What a nanobody needs to grip a patch of mixed charge

Some binding sites offer a broad greasy surface. This one, on the DUF3558 domain-containing protein from Antrihabitans stalagmiti, is more awkward. Acidic side chains sit close to a basic one, small glycines leave little to hold, and a few isoleucines offer scattered greasy contacts. A binder has to match charge, fill space and satisfy hydrogen bonds all at once. Every structure and every binding outcome here is a computed prediction; nothing was measured.

The target sequence: MGGASVQESAAAATQFGAFYGECGSIDTAAVVQITGYSGLELVANNGIKCRWETPTGSPYVMFTWFRGSPFEREREVAIRSGKIVEDIEIDGHRAFTSAADGICQVGIADGADFIHWLVRTDTTGVAAASCDTAIGLGERTIGA
The starting nanobody: EVQLVESGGGLVQAGGSLRLSCVASGITISNRAMAWYRQPPGNERDWVATIIRGTTNYADSVKGRFTVSRDNAKNTLYLQMNSLEPEDTATYYCWDIYKQIWGQGTLVTVSS

The two are predicted to dock like this:
């Protein structure tokens, strides 16, 4: 094995995060079990963007894997849009939740990548959505 | 090393109640996504309940009868099972959703 020194350079500073697999290695059964939404079907999947929804289109869940997207930029966008943003940590990764009007989003930093989960809980009115299930999806992705 | 150890299983008559425990070591479960599964004899493992921070979700077959909770001071996950039916007979497992780690299971037998 060749001797490698730890080196911080401009190129090394743009390191991509871990490889998470198709839809963050999370299948429909896991999405249902984490969110509690029965009847979800995977309706869009290109491996890095995945959408599950019931036949009526709501509730729905989305996964997006942004390769090379700066965490701080995404966090600032959420704040400027007037959403309730809270900083959290998932397995040593910086993360935030962003909640508004029945939608919770979790953004997770991993190197130069940004992992995003969105959970739409219901449309019955303006109510603060719990981010617990979106956080759970994020935890499952990072732990996979 | 993360370990999950289930206990509290046993023989109980239909209509009875039982509380299962899952003691965790190597992790702190206080905000962790955890689940209960069960495997009826000769069948595949079925999802029972999930607890994620303060949110709980249940399979339709146990909703209203089973309650998942945790005691952070004891690093222990619980499953309270009420109004037990023979169909609830299974080996029950706790599951760390994040690390995808199973315990060894505890057998629950519900007799008529």
């Amino acid at each position: 094995m060749g001797g490698a020194s730890v080196q911080e350079s401009a190129a090394a500073a743009t390191q991509f995060g871990a490889f998470y697999g198709e839809c963050g290695s999370i299948d429909t059964a896991a999405v249902v079990q984490i969110t509690g939404y029965s009847g979800l079907e995977l309706v869009a999947n290109n491996g890095i963007k995945c959408r599950w929804e019931t036949p009526t289109g709501s509730p729905y869940v989305m996964f997006t894997w942004f390769r090379g997207s700066p965490f701080e930029r995404e966090r600032e966008v959420a704040i400027r849009s007037g959403k309730i943003v809270e900083d959290i940590e998932i397995d040593g990764h910086r993360a935030f939740t962003s909640a508004a009007d029945g939608i919770c989003q979790v953004g997770i930093a991993d190197g130069a990548d940004f992992i995003h989960w969105l959970v739409r809980t219901d449309t019955t009115g303006v109510a603060a959505a719990s981010c617990d299930t979106a956080i759970g999806l994020g935890e499952r992705t990072i732990g996979a | 090393e993360v370990q999950l150890v289930e206990s509290g299983g046993g023989l109980v008559q239909a209509g009875g109640s039982l509380r299962l425990s899952c003691v965790a070591s190597g992790i702190t479960i206080s905000n962790r996504a955890m689940a209960w599964y069960r495997q009826p004899p000769g069948n595949e493992r079925d999802w029972v309940a999930t607890i994620i921070r303060g949110t709980t979700n249940y399979a339709d077959s146990v909703k209203g009868r089973f309650t998942v909770s945790r005691d952070n001071a004891k690093n222990t996950l619980y499953l309270q099972m009420n109004s037990l039916e023979p169909e609830d007979t299974a080996t029950y497992y706790c599951w760390d959703i994040y690390k995808q780690i199973w315990g060894q299971g505890t057998l629950v037998t519900v007799s008529s």

Numbering runs sequentially along each chain, so it won't match the usual antibody schemes. On the target, the key features are the acids D91, D132 and E139, the base R140, and the backbone around Q33 and I34. On the nanobody, the second binding loop (CDR2) lies over D132 and the Q33 to G36 stretch, while the third (CDR3) reaches D91, E139 and R140. Each variant below is built on the best design so far.

Say whether T50S+G54Y, two mutations in CDR2, raises binding.

Prediction: It doesn't; it lowers it. In the starting design, the side chain of T50 hydrogen-bonds to the backbone of the target's Q33, and the backbone of G54 hydrogen-bonds to the target's D132. The variant's modelled pose is too uncertain to show what replaces them. One possible reason is bulk: tyrosine is far larger than the glycine it replaces. The pair was tried together, so the blame can't be divided.

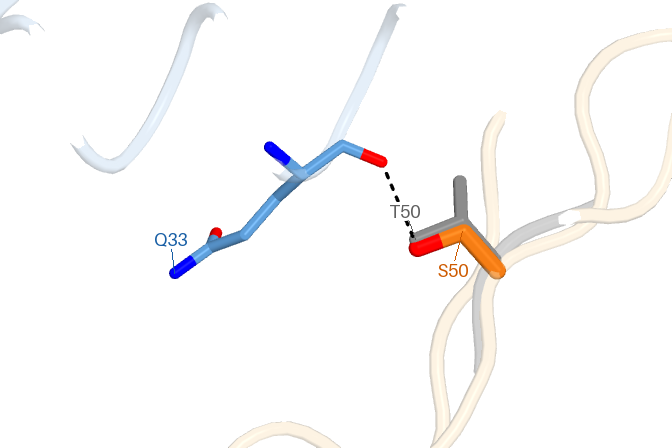
Close-up of T50S near the target's Q33, with the old side chain in gray, the new one in orange and the target in blue. Dashes in these pictures mark polar contacts in a single prediction; the text goes by what most predictions agree on, which may be fewer bonds.

I'm tempted to drop I52L, a single CDR2 mutation, from the panel. Would that mean missing a better binder?

Prediction: No, drop it; binding declines. I52 nestles against the target's I34, D132 and G136. Leucine is just as greasy and about the same size, but it branches at a different point, so shape is the likelier issue than polarity. The new contacts can't be read with confidence.

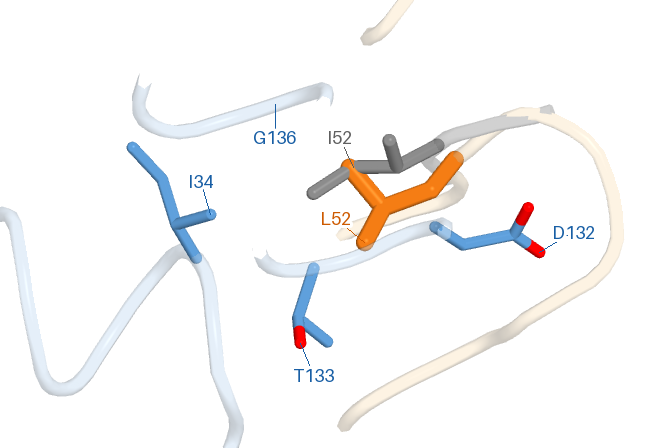
Close-up of I52L with the target's I34, D132, T133 and G136.

Should I expect I97V, in CDR3, to leave binding to the target intact, or change it?

Prediction: Change it, and much for the worse. I97 rests against the target's R140. Valine is one carbon shorter, so a plausible reading is that it fills this spot less well. That is a large predicted drop for a small trim, and with no reliable pose for the variant, the contacts don't fully account for it.

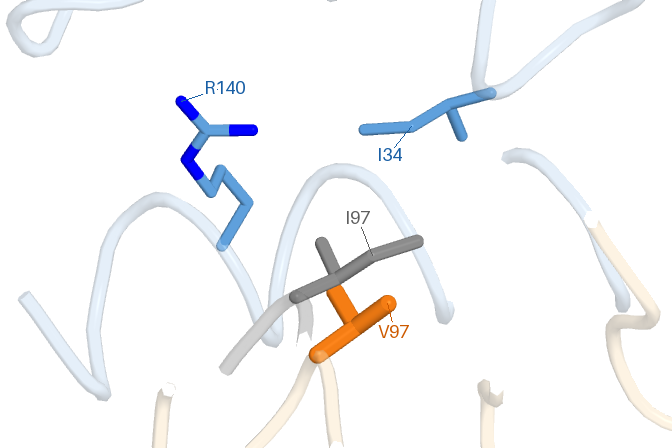
Close-up of I97V with the target's I34 and R140.

Say whether I52Y+Y98D, one mutation in CDR2 and one in CDR3, raises binding.

Prediction: It doesn't; it lowers it severely. Y98 hydrogen-bonds to the target's D91 and also touches E139 and G143, while I52 covers I34, D132 and G136. Aspartate at 98 would put a negative charge beside two acids, which probably repels. I52Y may contribute too, and the model gives no dependable view of either new side chain.

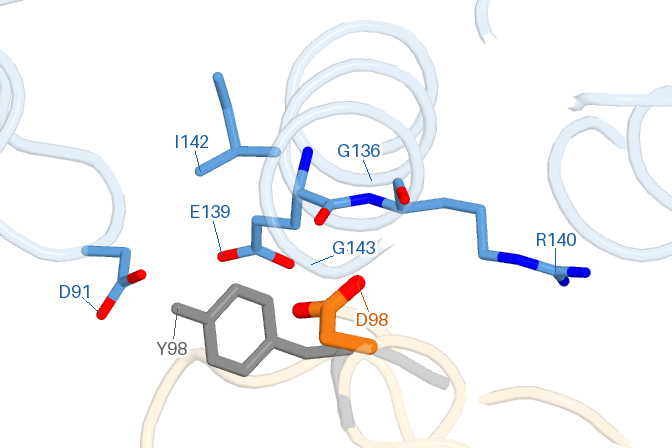
Close-up of Y98D, laid onto the earlier design's pose, with the target's D91, E139, R140 and neighboring residues.

I'm tempted to drop A33N+T55L from the panel, a change in the first loop (CDR1) and one in CDR2. Would that mean missing a better binder?

Prediction: No, drop it; binding falls steeply. T55 is a busy residue: its backbone and its side chain both hydrogen-bond to the target's D132, and it packs there as well. Leucine has no polar group to offer that acid, which is a likely cost. A33 only grazes the target's E139, though the effect of a larger asparagine there can't be separated out.

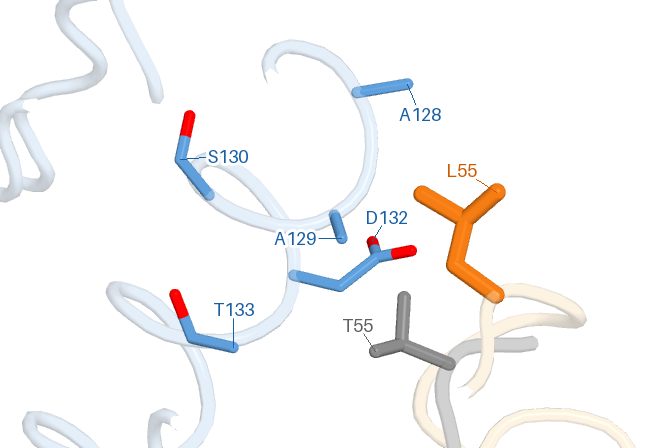
Close-up of T55L with the target's S130, D132, T133 and nearby alanines.

Should I expect T50S+T55L+Y98D, spanning CDR2 and CDR3, to leave binding to the target intact, or change it?

Prediction: Change it, strongly for the worse. Three contact points are altered at once: T50 with the backbone of the target's Q33, T55 with D132, and Y98 with D91, E139 and G143. The simplest inference is again charge, with a new aspartate facing acids. Still, all three mutations arrive together, and the variant's pose is too unsure to apportion the loss.

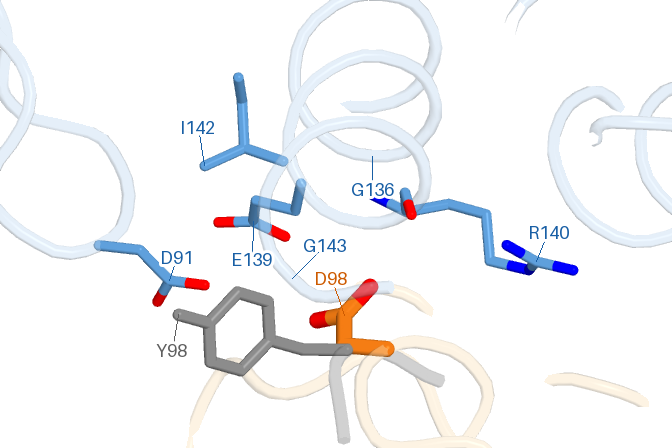
Close-up of Y98D with the target's D91, G136, E139, R140, I142 and G143.

Say whether T55R+N57H+I97K, two mutations in CDR2 and one in CDR3, raises binding.

Prediction: It doesn't; it lowers it by a wide margin. Gone from confident view are T55's hydrogen bonds to the target's D132, the N57 side chain's hydrogen bond to the backbone of I34, and I97's packing on R140. Lysine at 97 would bring a positive charge towards a positive arginine, a probable penalty. Arginine at 55 might have been expected to like D132, but any such attraction doesn't rescue the trio.

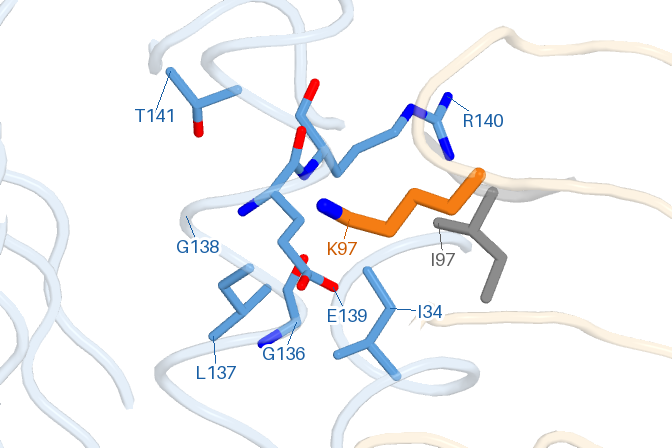
Close-up of I97K, laid onto the earlier design's pose, with the target's I34, E139, R140 and neighboring residues.

I'm tempted to drop Q100Y, a lone CDR3 mutation, from the panel. Would that mean missing a better binder?

Prediction: No, drop it; binding declines sharply. Q100 both hydrogen-bonds to the target's R140 and packs against it. Tyrosine can also hydrogen-bond, but its rigid ring is a poor stand-in for glutamine's slim, flexible chain, and that may be the trouble. Because this mutation was made alone, the predicted loss belongs to it.

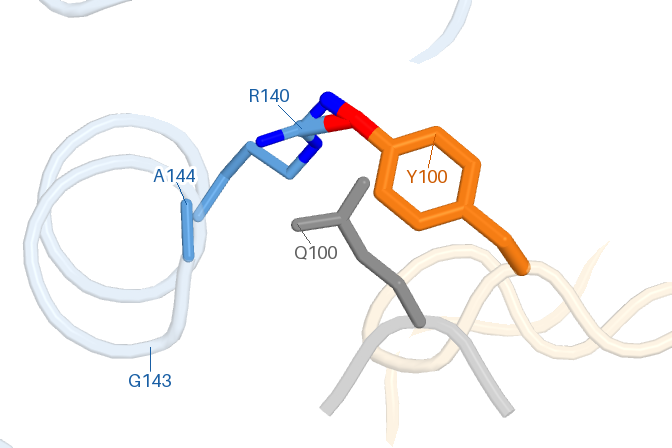
Close-up of Q100Y with the target's R140, G143 and A144.

Should I expect N31Y, in CDR1, to leave binding to the target intact, or change it?

Prediction: Change it, for the worse. Here the contacts offer no explanation. N31 sits at the rim, just within reach of the target's E139, and Y31 is modelled in much the same position. What the larger aromatic side chain disturbs, if anything, isn't visible.

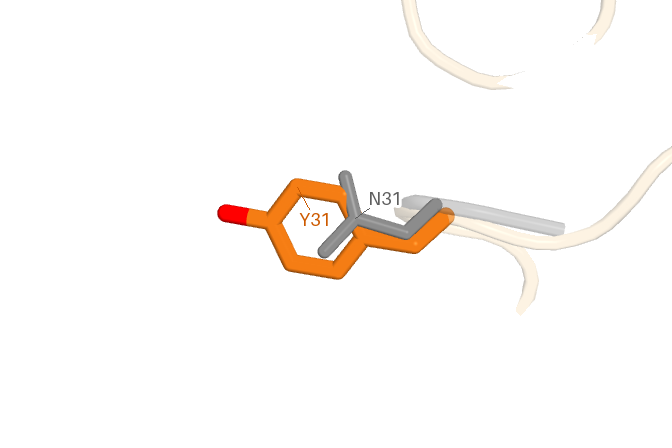
Close-up of N31Y, where no target residue is close enough to be drawn.

Say whether A33R+N57T, joining a CDR1 mutation to a CDR2 one, raises binding.

Prediction: It doesn't; it lowers it greatly. N57's side chain hydrogen-bonds to the backbone of the target's I34 and packs on G36, while A33 lies at the edge of E139. An arginine might seem a good partner for that acid, but it is also much bulkier than alanine, and crowding is a reasonable suspicion. The model leaves both replacements unresolved, and neither was tested alone here.

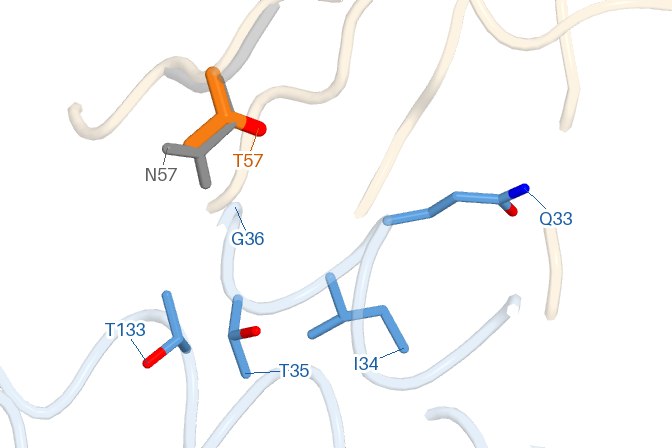
Close-up of N57T, laid onto the earlier design's pose, with the target's Q33, I34, T35, G36 and T133.

I'm tempted to drop I52L+G54T+Y98L, covering CDR2 and CDR3, from the panel. Would that mean missing a better binder?

Prediction: Yes, keep it; it binds better, and it becomes the best design so far. L52 now packs on the target's D132 and T133. T54 keeps the backbone hydrogen bond to D132 and adds one from its side chain. L98 loses tyrosine's hydrogen bond to D91 but still packs on D91 and E139, and the binder's K99 gains a salt bridge with D91. R53's packing on D132 weakens. The added polar contact at 54 may help, but the trio shares the credit; I52L alone was predicted to hurt the starting design.

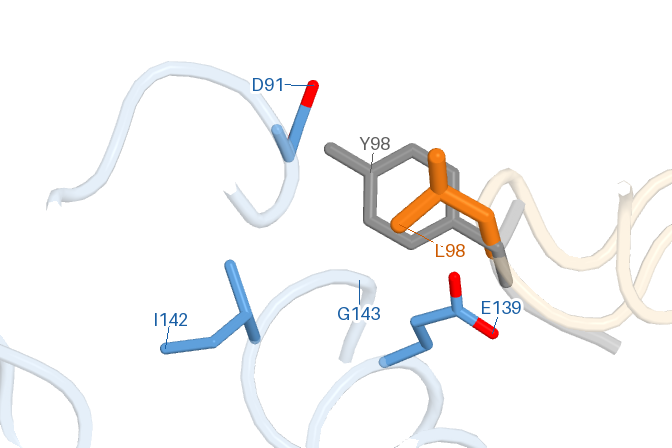
Close-up of Y98L with the target's D91, E139, I142 and G143.

Should I expect R53F, in CDR2, to leave binding to the target intact, or change it?

Prediction: Change it, for the worse. R53 lightly touches the target's D132 and I135. F53 gains a backbone hydrogen bond to D132, yet the variant still loses ground. A likely reason is charge: phenylalanine gives up a positive group near an acid.

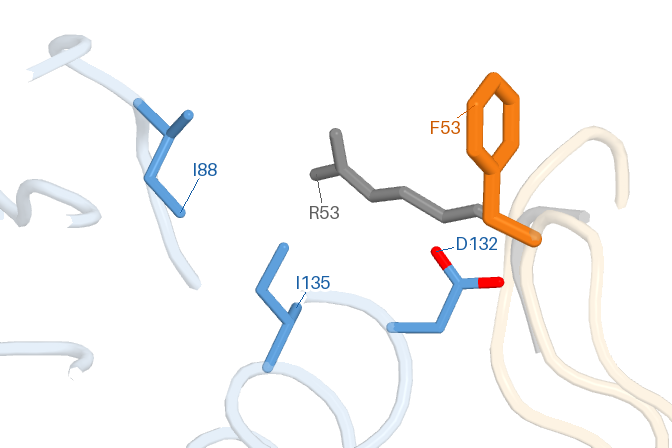
Close-up of R53F with the target's I88, D132 and I135.

Say whether T50I+Q100R, one mutation in CDR2 and one in CDR3, raises binding.

Prediction: It does, and the pair is carried forward. I50 gives up the hydrogen bond to the backbone of the target's Q33 and packs on I34 instead, greasy against greasy. R100 hydrogen-bonds to the backbone of R140 and G143 and packs on G143 and A144. N57 also picks up a hydrogen bond to the backbone of Q33. R100 does sit near the like-charged R140, so the inference is that its new hydrogen bonds outweigh that strain. The two mutations can't be credited separately.

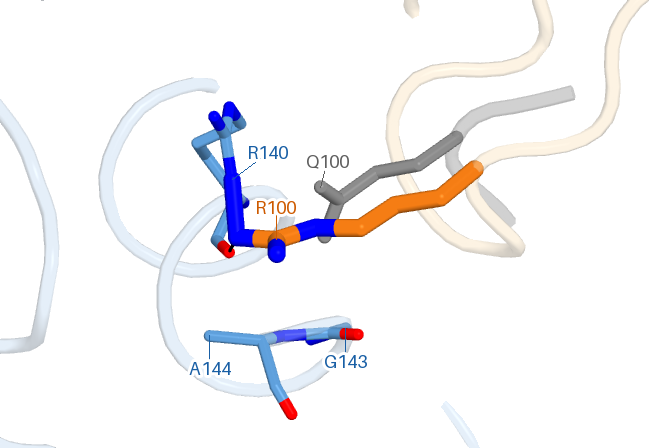
Close-up of Q100R with the target's R140, G143 and A144.

I'm tempted to drop I97V, the CDR3 trim seen earlier, from the panel on this new background. Would that mean missing a better binder?

Prediction: Yes, keep it; it binds better, and it is now the best design so far. V97 still packs on the target's R140. A33 gains a backbone hydrogen bond to E139, while framework residue Y37 loses its hydrogen bond to Q33. The same mutation was predicted to be very harmful in the starting design, so its value depends on its surroundings. Perhaps the smaller side chain suits the altered neighborhood.

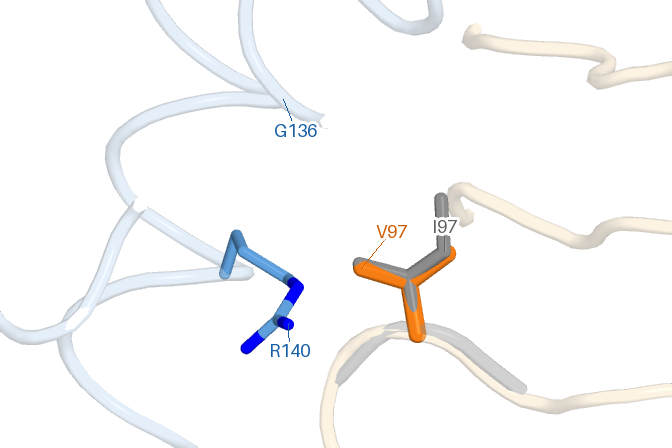
Close-up of I97V with the target's G136 and R140.

Should I expect T54R+N57I, both in CDR2, to leave binding to the target intact, or change it?

Prediction: Change it, heavily for the worse. T54 hydrogen-bonds to the target's D132 through both backbone and side chain, and N57's side chain hydrogen-bonds to the backbone of Q33 and I34. Isoleucine's side chain can't form hydrogen bonds at all, a probable loss. T54R may add to the damage, but the uncertain pose doesn't say how much.

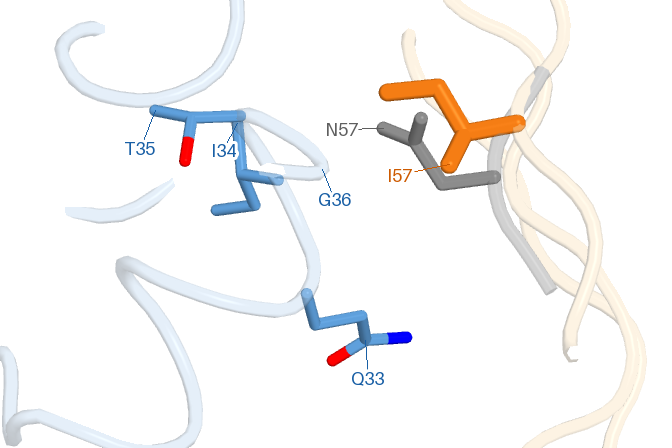
Close-up of N57I with the target's Q33, I34, T35 and G36.

Say whether R32M+R53P+K99Y, with one mutation in each binding loop, raises binding.

Prediction: It doesn't; it lowers it drastically. K99 forms a salt bridge with the target's D91, R53 packs on I135, and R32 hovers near E139. All three mutations remove positive charge from a binder facing several acids, which is the likeliest common thread. Their separate shares remain unknown.

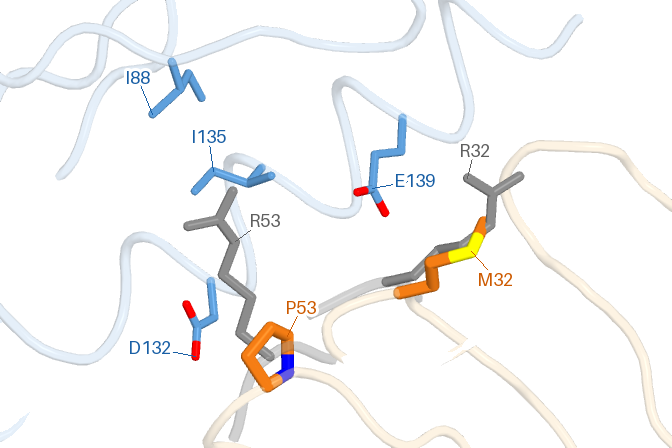
Close-up of R53P and R32M with the target's I88, D132, I135 and E139.

The best design overall is therefore the starting nanobody with T50I, I52L, G54T, I97V, Y98L and Q100R. It is predicted to bind far better than the start, with moderate confidence in its modelled interface.

The final nanobody: EVQLVESGGGLVQAGGSLRLSCVASGITISNRAMAWYRQPPGNERDWVAIILRTTTNYADSVKGRFTVSRDNAKNTLYLQMNSLEPEDTATYYCWDVLKRIWGQGTLVTVSS

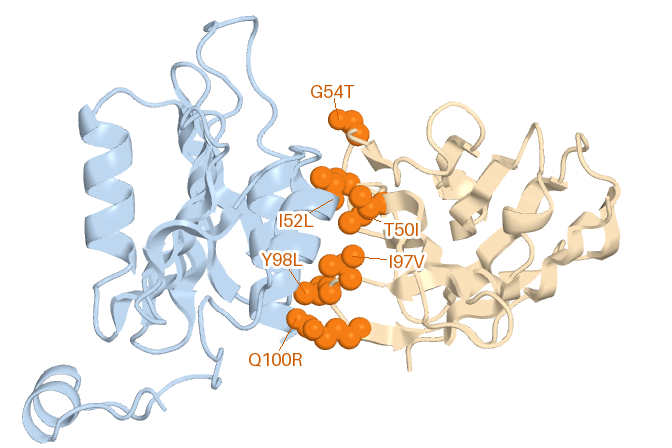
The whole final complex, with the target in pale blue, the binder in pale orange and the side chains that differ from the start as orange spheres.

So what does this target want from a binder? Around its D132, the predictions favor small, polar CDR2 residues: threonine at 54 and 55. Larger replacements at 54, and leucine or arginine at 55, appear only in losing variants, though always with company. Asparagine at 57 looks worth keeping for its hydrogen bonds to the backbone of Q33 and I34; histidine, threonine and isoleucine all sit in losing combinations.

Positions 50 and 52 favor greasy side chains in the final setting, against I34 and its neighbors. At 53, arginine is the safer choice, since phenylalanine alone is predicted to hurt.

In CDR3, the predictions favor lysine at 99 to pair with D91, an uncharged residue at 98 and, above all, no aspartate there. Position 97 wants a compact greasy residue, but whether isoleucine or valine is better depends on the background. Position 100 favors a long, flexible side chain that can hydrogen-bond; tyrosine is predicted to do badly. In CDR1, a small alanine at 33 looks safest. Finally, retest a rejected mutation once its neighbors change, because I97V's predicted effect reverses completely.